# Mutating an antibody Fv against a LuxR-type helix-turn-helix protein

The target was an HTH luxR-type domain-containing protein from a Cytophagales bacterium.

Target sequence (residues written without a prefix): MAYFRGKKEAGAALSNLSERELEIIKEIAVGGSSVDIAERLHLSAHTVRTHRRNILHKLGIKNTAELIHTAMENGWI

Starting Fv (heavy chain H: and light chain L:, each numbered sequentially): VH: EVQLVESGGGLIQPGGSLRLSCAASGLTVSIYAMSWVRQAPGKGLEWVSVIRYDGKTRYADSVKGRFTISRDNSKNTLYLQMNSLRAEDTAVYYCARINGPNESWGQGTLVTVSS VL: DIQMTQSPSSLSASVGDRVTITCQASQDIDDLLNWYQQKPGKAPKLLIYDADSLQTGVPSRFSGSGSGTDFTFTISSLQPEDIATYYCQQNDSSSRTFGQGTRLEIK

This is the structural model for those sequences.
Amino acid sequence: MAYFRGKKEAGAALSNLSERELEIIKEIAVGGSSVDIAERLHLSAHTVRTHRRNILHKLGIKNTAELIHTAMENGWI
Amino acid sequence: EVQLVESGGGLIQPGGSLRLSCAASGLTVSIYAMSWVRQAPGKGLEWVSVIRYDGKTRYADSVKGRFTISRDNSKNTLYLQMNSLRAEDTAVYYCARINGPNESWGQGTLVTVSS
Amino acid sequence: DIQMTQSPSSLSASVGDRVTITCQASQDIDDLLNWYQQKPGKAPKLLIYDADSLQTGVPSRFSGSGSGTDFTFTISSLQPEDIATYYCQQNDSSSRTFGQGTRLEIK
């Protein structure tokens, strides 16, 4: 895994996201609910919500607005 | 800059059918979860249906089997086909993208089901 | 479907009063709860998302709190223009159910 120096914090955090975390971010950004994501990924809704909180913490953001903004900046939606 | 414009409402007799349209600009309906929400005169908001980007749909129990949500991506338009209409379906129907801070609502179209 | 029980159904208060409305979800929805204001003849307007995040352009007298199943919406000092019906709405499932609404009136 490559680590980043001199890049802005968002770029480094994005390279550390798992494939599952990226999938959840994309789903939330387009209006996916915890229940719907759980059904798609064969998880519980509780587990999806836990992933959502961990993603927010990992990226250093606090709410859905910032998450959608991040997804838009990276072209995921 | 996002606009959602509903149309197709009107007066219809019980048992009749109507198709509502929601023309969108400033957003692409195919990439978002898009919903219909209704409000009977003097009553609260009632979620009716949603279509996801992957084409999966959900319906409130009160409309299941009678209403069908769909979209035409080439026209960037959301639809609600309403069959077997009942008096209790009388409401203003809103089209909406319910997505946290990135939320958009139309101004609604009135459906009146009356003899 | 996740059921949302809102209380009270109506409320009368004076300008300057602190107003509190509660909402209870039938299951844990974490902080995935929105609050809306609706004035007669208009579409609902989002005030608060994710239980406590204020939508852009919404006055700071509006606030929300809670997580899990119990949520609170507060107007710290009621203004005449706050006459409206207020709704909670869960955003945890795609069947985005609403509370029954609270009609707020000025004495």

All structures and binding effects below were predicted by computation, and none was measured in a laboratory.

## Trial 1

H:Tyr53Arg/L:Ile29Trp/L:Asp50Tyr changed three loops. H:Tyr53 had hydrogen-bonded to target Glu27 and rested on Val30, L:Ile29 had grazed Arg49, and L:Asp50 had formed a salt bridge with Arg52 and hydrogen bonds with Thr64.

The mutations compromised predicted affinity, so the starting design remained the parent sequence. The variant could not be placed reliably on the target. Losing the aspartate's charge pairing was one plausible cost.

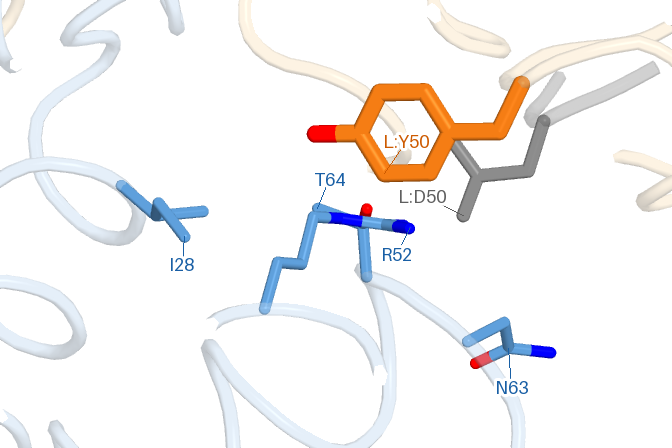
L:Asp50Tyr is overlaid on the parent's pose, with the old side chain gray, the new one orange, and target Ile28, Arg52, Asn63 and Thr64 blue. Dashes in these pictures mark polar contacts in a single prediction; the text follows the consensus of the predictions, so the two can differ.

## Trial 2

L:Tyr49Lys replaced a framework tyrosine that had hydrogen-bonded to Asn63 and lain against Ala65.

The predicted effect on binding was unfavorable, and no dependable pose emerged. A flexible, charged lysine may have covered this uncharged patch less well than the ring.

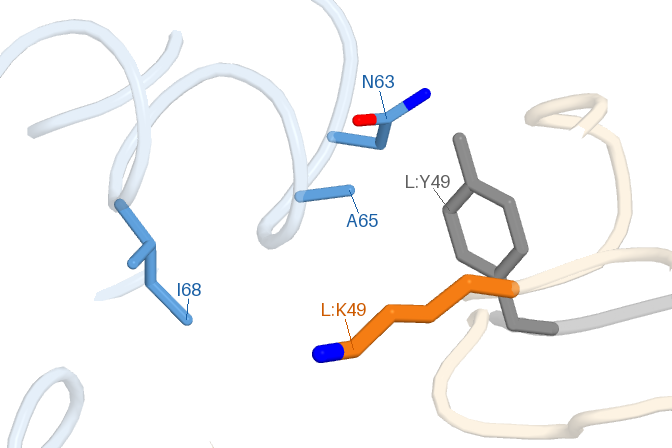
L:Tyr49Lys is shown with target Asn63, Ala65 and Ile68.

## Trial 3

L:Asn91Asp put a negative charge at a CDR-L3 position that had made no consistent target contact.

For this binder, the mutation greatly helped predicted binding, and it entered the parent sequence. L:Asp91 only brushed Ser33, while the H:Asp54 salt bridge to Arg40 and L:Leu32 packing against Arg52 disappeared. These contacts did not explain the gain. The charge may have complemented the target's arginines or steadied the loop.

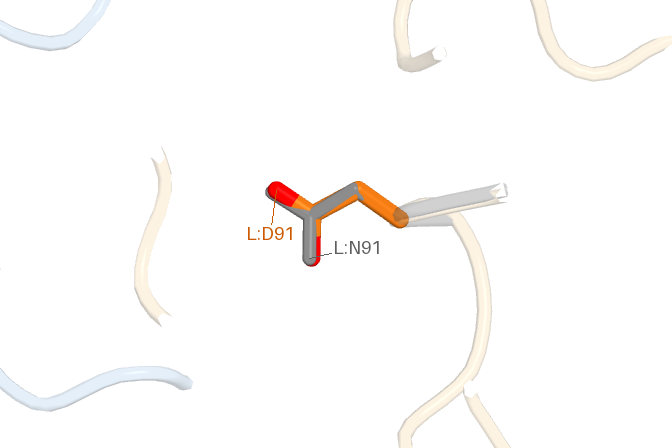
L:Asn91Asp is shown with no target residue near enough to draw.

## Trial 4

L:Asp28Tyr altered a CDR-L1 residue whose backbone had hydrogen-bonded to Arg49.

The modelled interface was plausibly as stable as before, and the mutation was not kept. Tyrosine retained the backbone bond, which needed no particular side chain, and added packing against Arg49 without evident benefit.

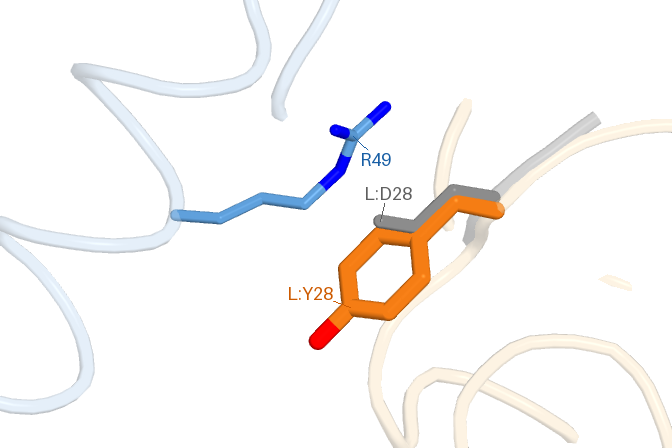
L:Asp28Tyr is shown beside target Arg49.

## Trial 5

H:Tyr32Leu/H:Tyr53Lys/L:Ile29Val removed two rings from around Val30. H:Tyr53 had also contacted Glu27 and Gly32, while L:Ile29 had skimmed Arg49.

With these swapped in, the Fv ended up a much weaker predicted binder, without a trustworthy pose. Stripping both rings from Val30 may have been costly, although no mutation was tested alone.

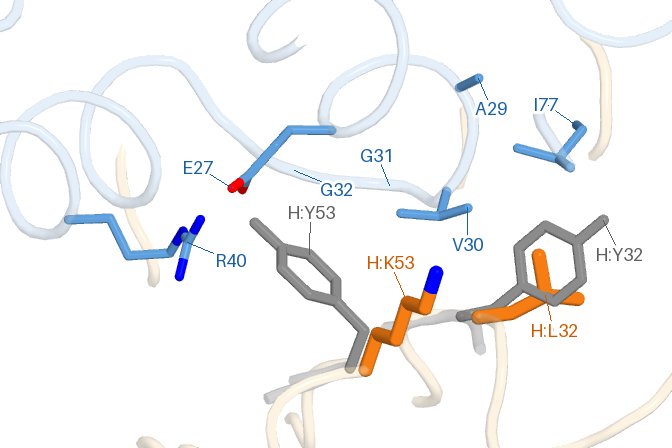
H:Tyr53Lys and H:Tyr32Leu are overlaid on the parent's pose near target Glu27, Val30, Gly32 and Arg40.

## Trial 6

H:Arg58Phe/L:Ser93Thr replaced an arginine paired with Glu39 and a serine lying against Val35.

The mutations severely compromised predicted affinity and left the binding geometry uncertain. Phenylalanine could not supply the salt bridge, and threonine's extra methyl may have crowded Val35.

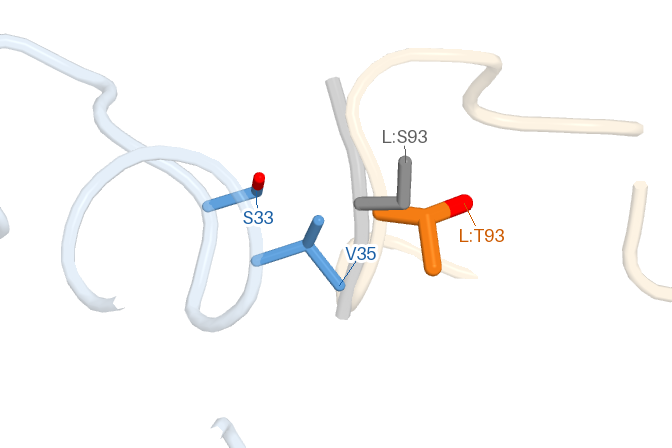
L:Ser93Thr is shown with target Ser33 and Val35.

## Trial 7

H:Tyr53His/L:Asp92Glu shrank a ring and lengthened an acid. H:Tyr53 had contacted Glu27, Val30 and Gly32. L:Asp92 had made backbone hydrogen bonds with Ser34 and Val35, another bond to Ser34, and a salt bridge with Arg49.

The computed effect on binding was favorable, and both mutations joined the parent sequence. Histidine kept the Glu27 hydrogen bond and Val30 packing. Glutamate preserved the aspartate's bonds and also lay against Val35 and Arg49. Its extra methylene perhaps improved the fit, though either mutation could have been responsible.

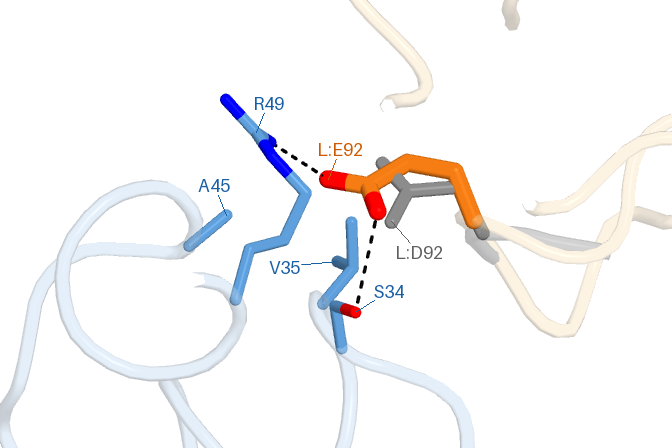
L:Asp92Glu is shown with target Ser34, Val35, Ala45 and Arg49.

## Trial 8

L:Asp28Gly/L:Tyr49Ile/L:Glu92Leu replaced two acids, both by then paired with Arg49, and the tyrosine covering Asn63 and Ala65.

For this binder, the combination hindered predicted binding. Isoleucine kept the tyrosine's packing and leucine kept the backbone bonds, but glycine made no lasting contact. Losing both salt bridges to Arg49 was a likely contributor.

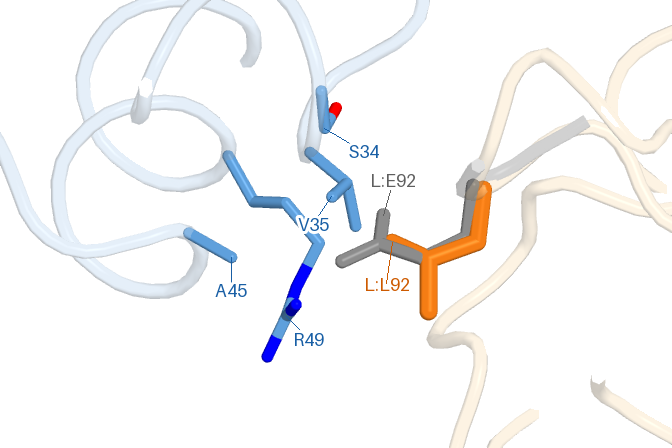
L:Glu92Leu is shown with target Ser34, Val35, Ala45 and Arg49.

## Trial 9

Next came H:Ala33Gln/H:Pro101Phe/L:Asp31Arg. The alanine had bonded to the Val30 backbone and touched Gly31, the proline had covered Thr64 and Ala65, and the aspartate had paired with Arg52.

The modelled interface was plausibly less stable. Glutamine gained a hydrogen bond to Asp36 and phenylalanine reached Ile68, but Arg52 lost its salt bridges to both L:Asp31 and L:Asp50. Reversing a charge beside this basic patch probably outweighed the additions.

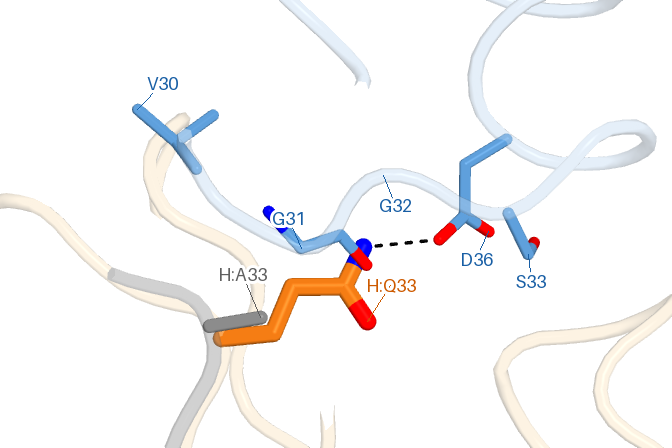
H:Ala33Gln is shown with target Val30, Gly31, Gly32, Ser33 and Asp36.

## Trial 10

H:Ile31Lys/H:Asp54Tyr/H:Ile98Phe changed every heavy-chain CDR. H:Ile31 had rested on Val30, H:Asp54 had scarcely reached Arg40, and H:Ile98 had lacked a regular target partner.

With these swapped in, the Fv became a stronger predicted binder, and all three were carried forward. Tyrosine lay against Arg40, while lysine grazed Val30 and phenylalanine grazed Gly31. H:Asn99 gained contacts with Val30 and Gly31 as H:Ala33 lost its own. Aromatic rings pack well against arginine, which may have helped, but the contributions could not be separated.

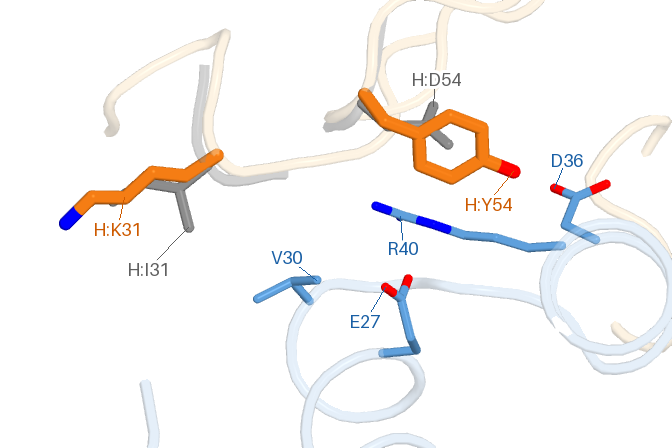
H:Asp54Tyr and H:Ile31Lys are shown with target Glu27, Val30, Asp36 and Arg40.

## Trial 11

H:Lys31Leu/L:Asp50Trp/L:Glu92Tyr replaced a lysine at the edge of Val30 and two acids. L:Asp50 had engaged Arg52, Asn63 and Thr64, and L:Glu92 had engaged Ser34, Val35 and Arg49.

The mutations sharply compromised predicted affinity. Tryptophan spread over Thr64, Ala65 and Ile68, and tyrosine kept the backbone bonds and hydrogen-bonded to Arg49. Neither this nor new heavy-chain salt bridges to Glu39 seemed to compensate for removing two acids from the target's arginines.

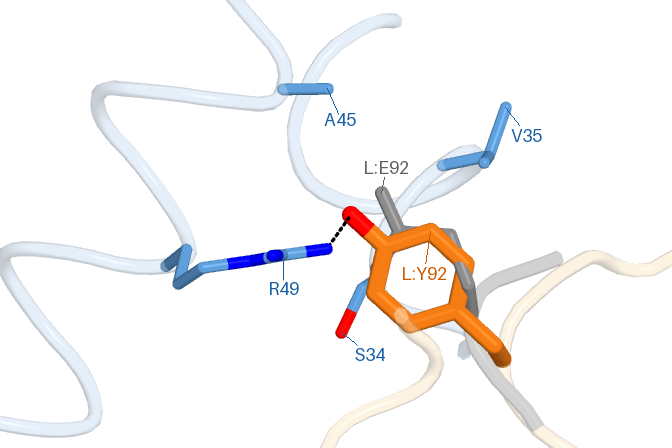
L:Glu92Tyr is shown with target Ser34, Val35, Ala45 and Arg49.

## Trial 12

L:Asp28Leu/L:Ile29Glu/L:Ser93Phe changed an aspartate paired with Arg49, an isoleucine just reaching that arginine, and the serine against Val35.

The predicted effect on binding was strongly unfavorable, with no convincing pose. As in trial 6, a larger replacement for L:Ser93 may have crowded Val35, though moving the acid along CDR-L1 could also have disturbed that loop.

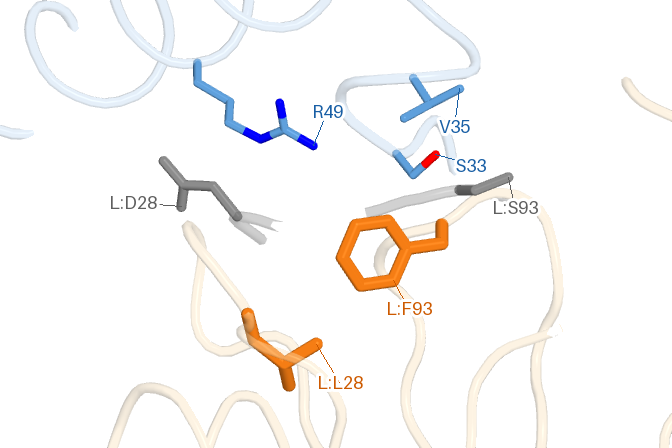
L:Ser93Phe and L:Asp28Leu are shown with target Ser33, Val35 and Arg49.

## Trial 13

L:Leu32Tyr enlarged a CDR-L1 side chain that had leaned on Arg52.

For this binder, the mutation hindered predicted binding. Tyrosine contacted Arg49 and Arg52 and hydrogen-bonded to the latter, but the salt bridge from L:Asp31 to Arg52 vanished, among other shifts. The ring may have displaced a more valuable charge pair.

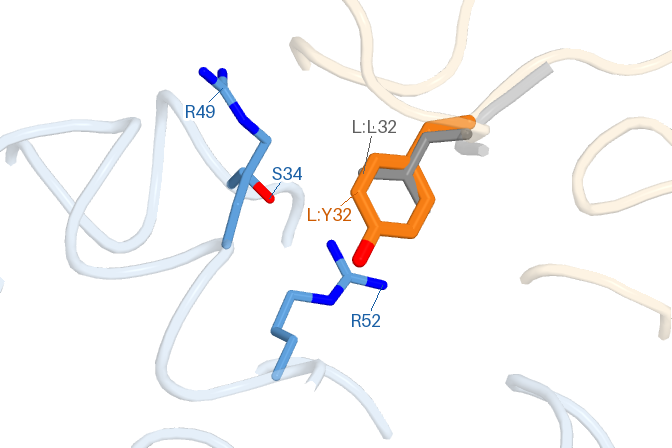
L:Leu32Tyr is shown with target Ser34, Arg49 and Arg52.

## Trial 14

H:Gly100Ala added a methyl group to a CDR-H3 residue that had lightly touched Thr64.

The computed interface was plausibly less stable. Alanine only brushed Thr64 and Ile68, and neighboring H:Asn99 lost its packing against Val30. The loop may have needed glycine's small size or backbone freedom.

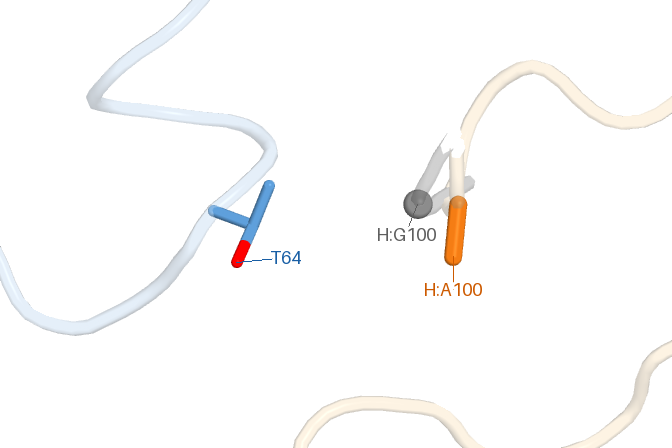
H:Gly100Ala is shown beside target Thr64.

## Trial 15

L:Ser94Thr altered a serine that had hydrogen-bonded to Asp36 and, through its backbone, to Ser33.

With threonine swapped in, the Fv ended up a weaker predicted binder. Both bonds survived and packing against Asp36 appeared. However, H:His53 lost a hydrogen bond to Arg40, and H:Asn99 slipped off Val30 as H:Ala33 regained its backbone bond there. The methyl may have nudged the whole Fv into a poorer position.

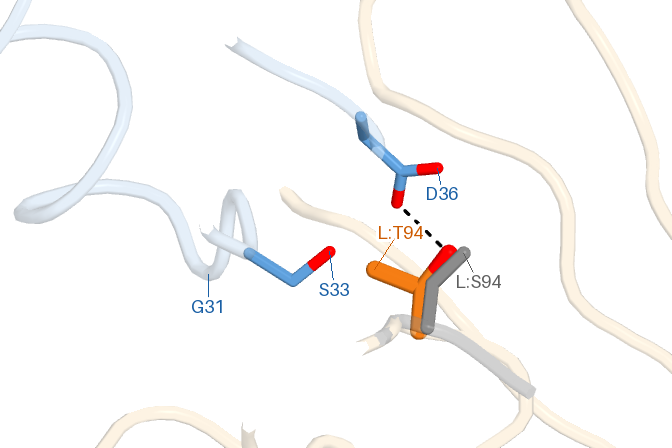
L:Ser94Thr is shown with target Gly31, Ser33 and Asp36.

## Trial 16

H:Tyr32Phe/H:Arg58Tyr/L:Glu92Phe changed a ring on Val30, an arginine bridging Asp36 and Glu39, and the glutamate paired with Arg49.

The mutations greatly compromised predicted affinity. H:Phe32 still covered Val30, H:Tyr58 hydrogen-bonded to Glu39, and L:Phe92 packed broadly, reaching Ala45. The replaced residues' salt bridges were gone, as were the H:His53 hydrogen bonds. Aromatic packing again appeared to be a poor substitute for established charge pairs.

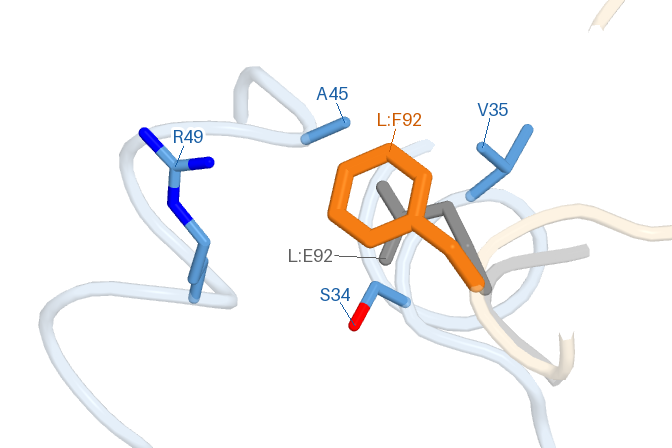
L:Glu92Phe is shown with target Ser34, Val35, Ala45 and Arg49.

## Trial 17

H:Pro101Gln/L:Tyr49Phe/L:Ser94Thr replaced the proline on Thr64 and Ala65, the tyrosine on Asn63 and Ala65, and the serine bonded to Ser33 and Asp36.

The expected effect on binding was unfavorable. Phenylalanine preserved the tyrosine's packing, glutamine lost Thr64, and the heavy-chain shifts of trial 15 recurred. Because L:Ser94Thr had been detrimental alone, it probably contributed here.

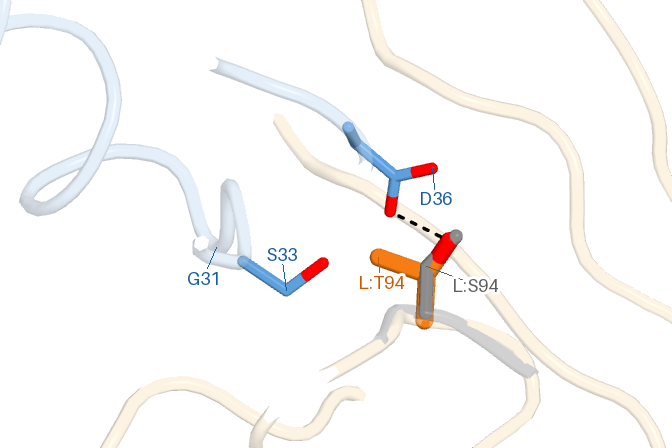
L:Ser94Thr is shown in this variant with target Gly31, Ser33 and Asp36.

## Trial 18

H:Tyr54Asn/H:Asn99Pro removed the ring on Arg40 and an asparagine that had hydrogen-bonded to the backbone of Ala29 and Gly31.

For this binder, the pair hindered predicted binding. H:Asn54 found no stable partner, H:Pro99 merely skimmed Gly31 and Ile68, and H:His53 lost both hydrogen bonds. Proline's inability to donate a hydrogen bond and the missing ring could each have mattered.

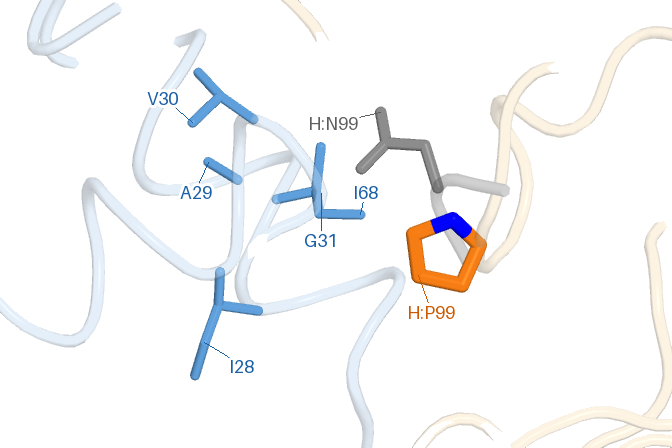
H:Asn99Pro is shown with target Ile28, Ala29, Val30, Gly31 and Ile68.

## The final design and what the predictions favored

The best design came from trial 10 and was predicted to bind far better than the starting Fv. It carried H:Ile31Lys/H:Tyr53His/H:Asp54Tyr/H:Ile98Phe/L:Asn91Asp/L:Asp92Glu.

Final sequence: VH: EVQLVESGGGLIQPGGSLRLSCAASGLTVSKYAMSWVRQAPGKGLEWVSVIRHYGKTRYADSVKGRFTISRDNSKNTLYLQMNSLRAEDTAVYYCARFNGPNESWGQGTLVTVSS VL: DIQMTQSPSSLSASVGDRVTITCQASQDIDDLLNWYQQKPGKAPKLLIYDADSLQTGVPSRFSGSGSGTDFTFTISSLQPEDIATYYCQQDESSSRTFGQGTRLEIK

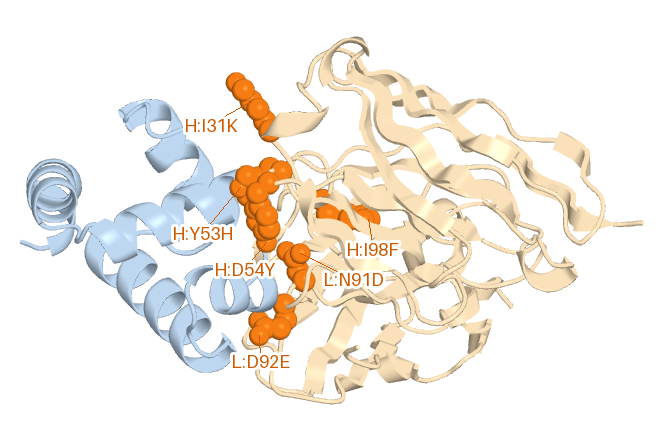
The final complex is shown with the target pale blue, the binder pale orange, and side chains changed from the start as orange spheres.

The predictions favored an acidic light chain facing the target's arginines: L:Asp28 and L:Glu92 at Arg49, L:Asp31 and L:Asp50 at Arg52, and L:Asp30 at Arg53. L:Asp91 gave the only gain traceable to a single mutation, despite little direct contact. On the heavy chain the charges were reversed, with H:Arg52 and H:Arg58 meeting the acidic patch of Asp36 and Glu39.

Around these charge pairs, the preferred model placed rings at H:Tyr32 and H:His53 against Val30, and at H:Tyr54 against Arg40. H:Asn99 and L:Arg96 supplied hydrogen bonds to the target backbone around Gly31, while H:Pro101 and L:Tyr49 covered Asn63 through Ala65.

The predictions argued against adding bulk at H:Gly100, L:Leu32 and L:Ser94, and less certainly at L:Ser93, and against lysine in place of L:Tyr49. Every combination that exchanged a salt-bridging residue for a hydrophobic or aromatic one fared worse, even when it made new contacts.